Biochemist: The target is the Complex 1 LYR protein domain-containing protein from Galdieria: MSVISSPGLRTFIRKSQVRQQYREFLRLVKLAPSSFRQELRDCIRSEFQKHSLETRDDHIAFLLAEGRKRLLDLEKYLKLTR

The starting nanobody, numbered sequentially, is: QVQLVESGGGSVQAGGSLRLSCAASGSTSSIENYGWFRQAPGKEREGVAALLKVVNFKYYANSVKGRFTVSLDNAKNTVYLQMNSLKPEDTALYYCAASTRPRLGLLLPSEYDYWGQGTQVTVSA

The predicted pose of the binder on its target:
């Protein structure tokens, strides 16, 4: 699969992708009832912090893919409940 | 469809700890959220903790925040309720519940489709 030409560039790209995914999750929080919106935000922050020290590119790629799937599932969940 | 069996209840002195387990079987991949509920004699069943499986979101009643922790072992399809710093007012019959449809009333009993038989927790002063 795709090869990144240098470790520094790959690290920068991965950090940017993680930040973007974090922001996408936070946008979904707005769909949640106000009664647990803060708790959901805290949960999302905690999940991203768990992996904040991960440095292996293949692990970060795996986590981003898993996060993308969960993002879509969470969006469906929140929209179905209104 | 889904069967839930609680275990781990018992008697403990105030300040003690207990860990409840809820083994899920049947169509467990269809479960969207788990809940822990309790009912003391003469009181209505109340939500204690909930877990939203899709993002491992954990939500707690204010009366148990900081003392209770819900968790899921997905490989064993088992939900746990770790109860620390127990108080006499935690004395109740504890139930595990599951919903196979997305729900946002996470601590509302009416939002859950499947229920266990309950396990008794007694906390003496």

Structural biologist: All structures and changes in binding here are computed predictions, not measurements.

Biochemist: What does the first step, Pro102Leu in the nanobody's CDR3, do?

Structural biologist: It ranks worse than the start. Neither version has a reliable pose, so contacts cannot explain why.

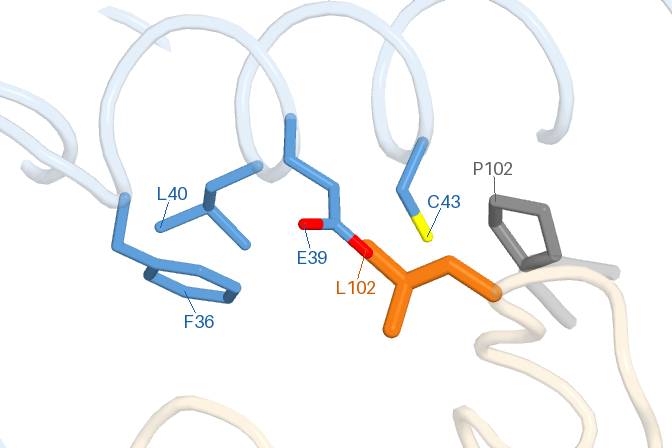
Pro102Leu near target Phe36, Glu39, Leu40 and Cys43, with the old binder overlaid on the new pose, old side chain gray, new orange and target residues blue. Only one of the repeated predictions is pictured each time, with dashes for its possible hydrogen bonds; the text goes by what most predictions agree on, which may be fewer bonds.

Biochemist: And Leu52Gln/Leu104Phe, in CDR2 and CDR3?

Structural biologist: The modelled interaction gets weaker. The binder's placement remains uncertain, and neither mutation can be singled out.

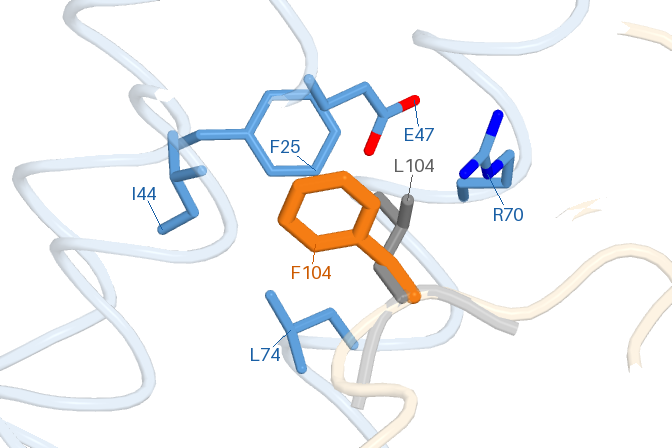
Leu104Phe near target Phe25, Ile44, Glu47, Arg70 and Leu74, with the old binder overlaid on the new pose.

Biochemist: What about shortening a CDR3 side chain with Leu106Ala?

Structural biologist: That ranks worse, again with no trustworthy pose to interpret. The starting sequence remains the current lead.

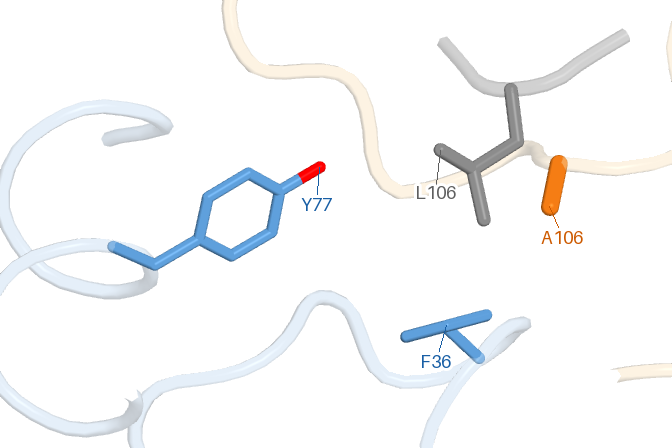
Leu106Ala near target Phe36 and Tyr77.

Biochemist: How does Leu104Lys fare?

Structural biologist: The modelled interface improves greatly, making this the current lead. A defined pose appears, with Lys104 against the target's Pro33 and Thr81 and a backbone hydrogen bond to its Ser35. Lysine's long chain can cover nonpolar surface while its charge stays in water, which may help, though the contacts don't establish why it outranks leucine.

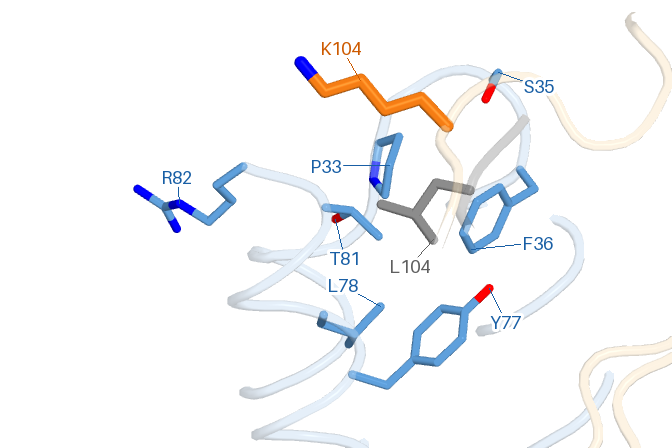
Leu104Lys with target Pro33, Ser35, Phe36 and Thr81.

Biochemist: From there, what happens with Phe57Tyr/Lys104Trp?

Structural biologist: The modelled interaction gets much weaker. In CDR2, Tyr57 keeps phenylalanine's contacts with target Phe36, Glu39, Leu40 and Cys43, adding a hydrogen bond to Glu39. Trp104 spreads over target Ala32, Pro33, Phe36, Tyr77 and Leu78 and hydrogen-bonds to Thr81. However, binder Leu52 and Leu106 leave Phe36, and binder Tyr59 loses its bond to Ser35's backbone. Those losses may outweigh the gains.

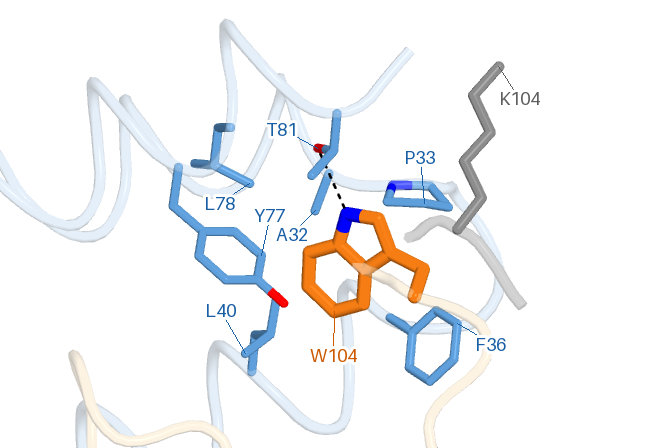
Lys104Trp with target Pro33, Phe36, Tyr77, Leu78 and Thr81.

Biochemist: What does Val55Ala do in CDR2?

Structural biologist: It is predicted to destabilize the complex considerably. Valine touches target Arg70 and Leu74, whereas alanine reaches only Leu74. The binder's Leu52 also loses Phe36, and its Lys104 loses the Ser35 bond. Valine's branched side chain probably helps seat the loop.

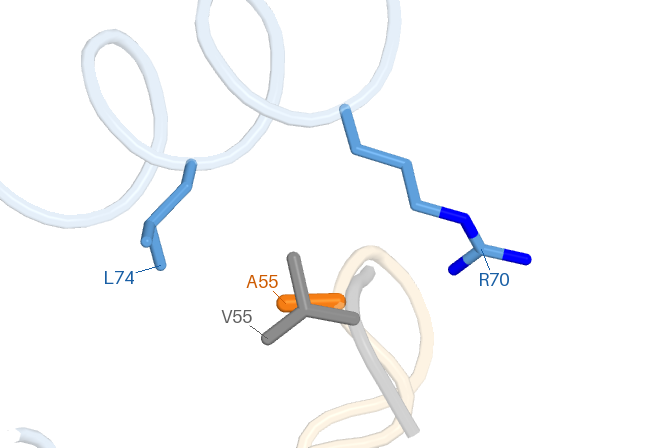
Val55Ala with target Arg70 and Leu74.

Biochemist: And Val54Ile/Phe57Tyr, both in CDR2?

Structural biologist: The pair ranks far worse. Val54 sits against target Asp73 and Tyr77 in the current lead, but the variant has no dependable pose, leaving each mutation's share unclear.

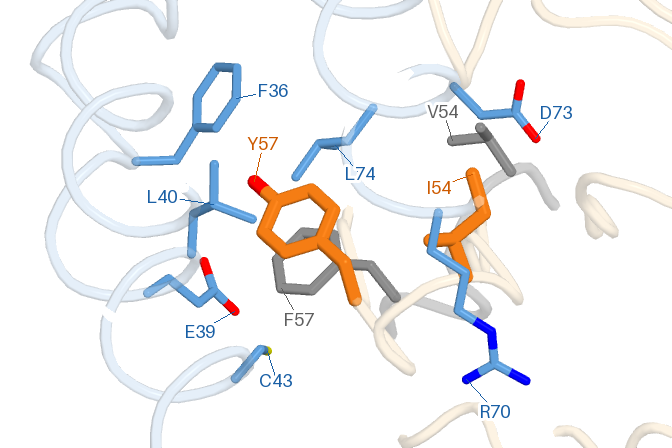
Val54Ile/Phe57Tyr with target Phe36, Glu39, Arg70, Asp73 and Leu74.

Biochemist: What about Phe57Tyr alone?

Structural biologist: The modelled interface deteriorates sharply, and the pose becomes uncertain. One added hydroxyl is enough in this background. Burying it near target Phe36, Leu40 and Cys43 might be costly unless its hydrogen bond is well aligned.

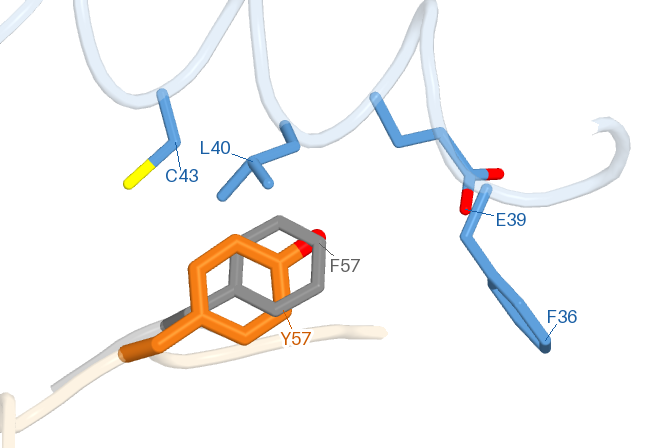
Phe57Tyr with target Phe36, Glu39, Leu40 and Cys43.

Biochemist: How does Arg101Lys/Lys104Trp compare with the current lead?

Structural biologist: It ranks worse. Neither residue at CDR3 position 101 holds a steady contact. Trp104 again covers more nonpolar surface, and binder Lys65 gains a salt bridge to target Glu39, but the Leu52 contact with Phe36 and the Tyr59 bond to Ser35 disappear. Broader contact evidently needn't mean a better fit.

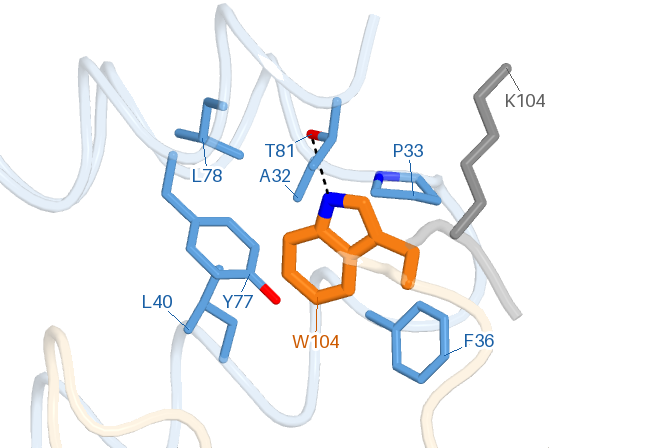
Lys104Trp with target Ala32, Pro33, Phe36, Tyr77 and Thr81.

Biochemist: What follows from Val55Ala/Phe57Asn?

Structural biologist: A much weaker modelled interaction, with no reliable placement. Both mutations remove nonpolar bulk facing the target's helices. Val55Ala is already damaging alone, so asparagine's contribution is unknown.

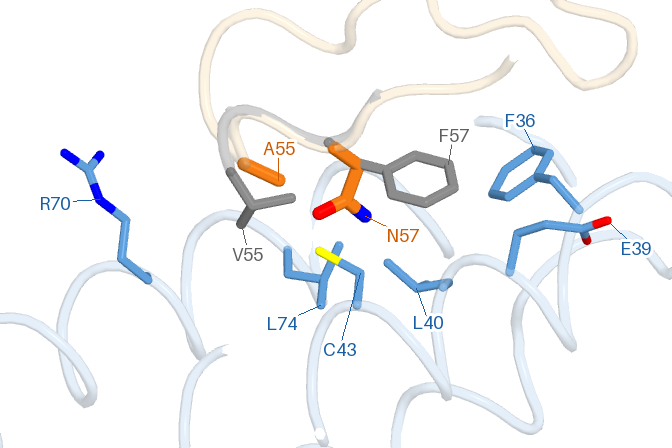
Val55Ala/Phe57Asn overlaid on the earlier pose, with target Phe36, Leu40, Arg70 and Leu74.

Biochemist: And Phe57Met/Arg103Trp?

Structural biologist: That ranks far worse and leaves the pose unresolved. Arg103 in CDR3 only grazes target Phe36, Tyr77 and Thr81 in the current lead. Flexible methionine may replace the ring at 57 poorly, or tryptophan may crowd the loop.

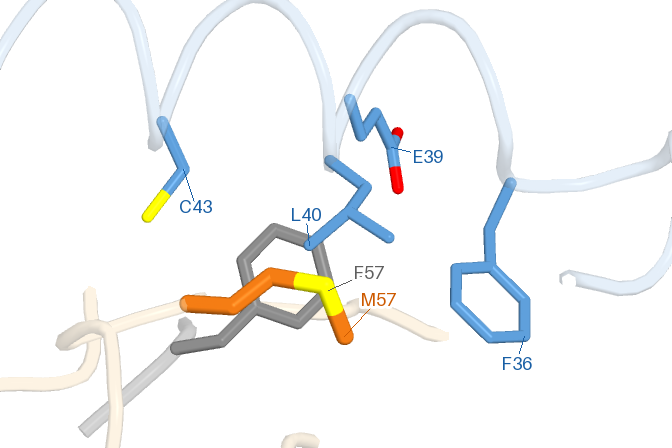
Phe57Met with target Phe36, Glu39, Leu40 and Cys43.

Biochemist: What about Asn33Leu/Arg101Lys/Lys104Phe/Glu111Leu?

Structural biologist: The modelled interface deteriorates badly. In CDR1, Leu33 loses asparagine's packing and hydrogen bond with target Tyr77. Phe104 covers the patch around Pro33 and Leu78, but the Ser35 bonds go and binder Phe57 leaves Phe36. Position 111 in CDR3, like 101, has no lasting contact either way. No single cause is isolated, and the Leu104Lys design remains the current lead.

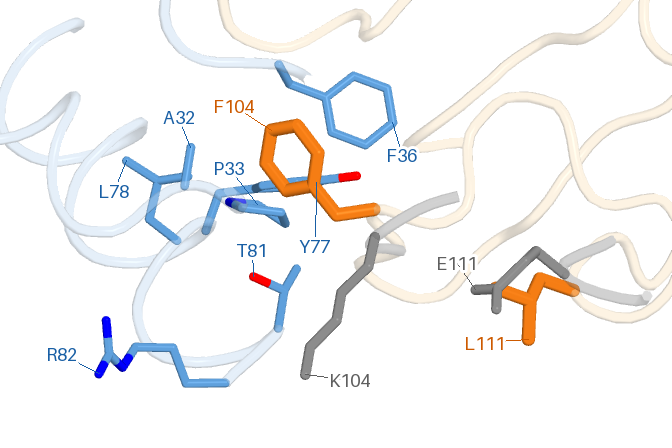
Lys104Phe/Glu111Leu with target Pro33, Phe36, Tyr77, Leu78 and Thr81.

Biochemist: How does Glu32Trp/Phe57Tyr/Arg103Asn/Lys104Trp turn out?

Structural biologist: It is predicted to stabilize the complex and becomes the current lead. Where CDR1's Glu32 merely brushes target Tyr77, tryptophan lies against Asp73, Lys76 and Tyr77. Asn103 has a backbone hydrogen bond to Tyr77, Tyr57 bonds to Glu39, and Trp104 extends its patch to Leu40. Binder Val54 shifts from Tyr77 to Leu74 and gains a backbone bond to Arg70.

Since Phe57Tyr/Lys104Trp ranks far worse without them, Glu32Trp and Arg103Asn together make the difference. Replacing an acid near Asp73 with a broad ring is a plausible reason, but the two aren't separated.

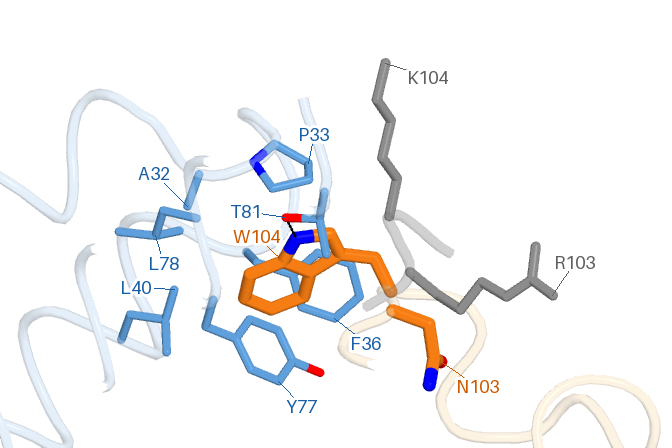
Arg103Asn/Lys104Trp with target Pro33, Phe36, Leu40, Tyr77 and Thr81.

Biochemist: What does Asn33Ile/Leu106Phe do to that design?

Structural biologist: The modelled interaction gets stronger, so both mutations carry forward. Ile33 gives up the hydrogen bond to target Tyr77 and only skims the ring. Phe106 meets target Phe36, as leucine does. Aromatic packing may suit that spot, but the contacts alone don't explain the gain.

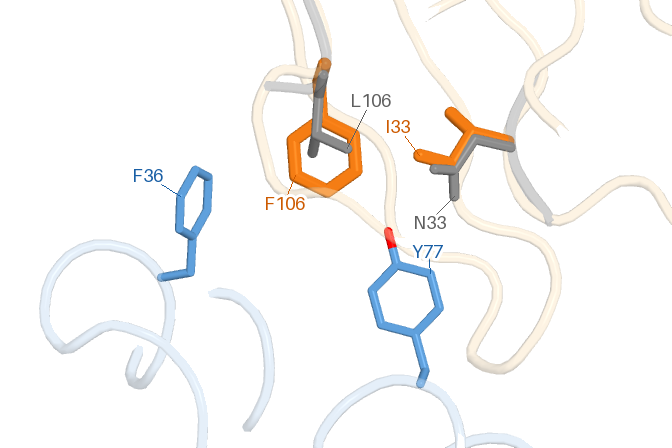
Asn33Ile/Leu106Phe with target Phe36 and Tyr77.

Biochemist: And Trp32Tyr/Val54Leu/Pro102Ile/Asn103Pro?

Structural biologist: It ranks far worse, without a credible pose. All four original residues touch the target helix spanning Arg70 to Leu80, with Pro102 against Tyr77 and Leu80. Moving the proline could reshape CDR3, although any of these mutations might contribute.

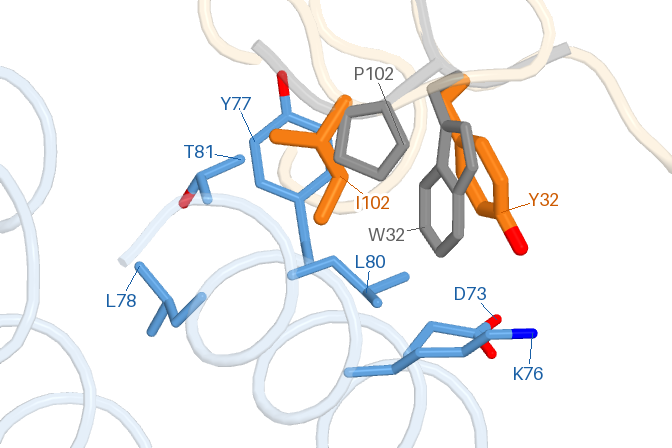
Trp32Tyr/Pro102Ile overlaid on the earlier pose, with target Asp73, Lys76, Tyr77 and Leu80.

Biochemist: What about Trp32Arg/Val55Glu/Asn56Leu/Tyr57Ile?

Structural biologist: This is predicted to destabilize the complex severely, and the placement becomes unreliable. Glutamate puts a charge where Val55 now nestles among target Phe25, Cys43 and Leu74. Leu56 and Ile57 cannot make the side-chain hydrogen bonds to target Glu47 and Glu39, and Arg32 would face Lys76. Each is a possible cause.

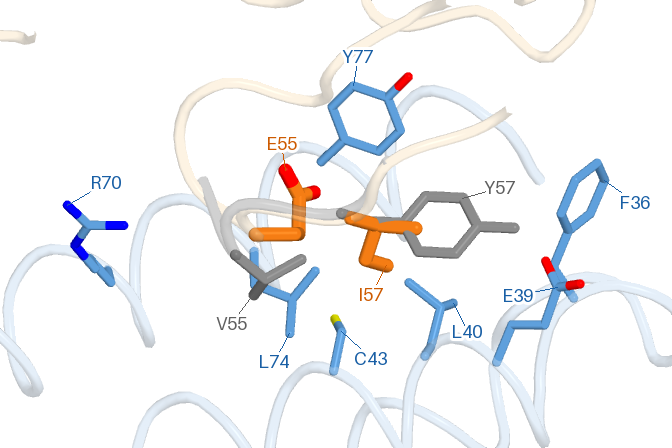
Val55Glu/Tyr57Ile overlaid on the earlier pose, with target Phe36, Glu39, Cys43 and Leu74.

Biochemist: Which design is best overall?

Structural biologist: The one carrying Glu32Trp/Asn33Ile/Phe57Tyr/Arg103Asn/Leu104Trp/Leu106Phe, which ranks far better than the start and has a confidently predicted interface: QVQLVESGGGSVQAGGSLRLSCAASGSTSSIWIYGWFRQAPGKEREGVAALLKVVNYKYYANSVKGRFTVSLDNAKNTVYLQMNSLKPEDTALYYCAASTRPNWGFLLPSEYDYWGQGTQVTVSA

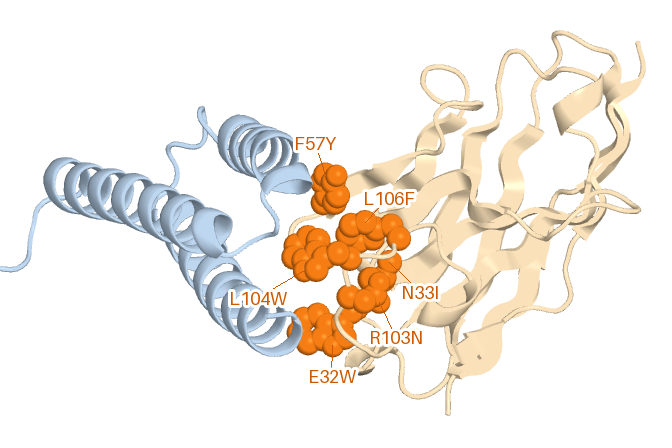
The final complex, with the target pale blue, the binder pale orange and side chains differing from the start as orange spheres.

Biochemist: So what does this target want from a binder?

Structural biologist: The predictions favor covering its nonpolar surface, with hydrogen bonds around the edges. In CDR2, that means valines at 54 and 55 against target Leu74, Asn56 bonding to Glu47, and an aromatic at 57 over Phe36, Leu40 and Cys43. In CDR3, Pro102 and Asn103 meet target Tyr77, Trp104 spans the patch from Pro33 to Thr81, and Phe106 joins binder Tyr59 on Phe36. CDR1's Trp32 covers target Asp73, Lys76 and Tyr77.

They disfavor shrinking Val55, and combinations that put charge there or remove the ring at 57. Avoid treating Tyr57 or Trp104 as independent gains: they come out ahead only alongside Trp32 and Asn103.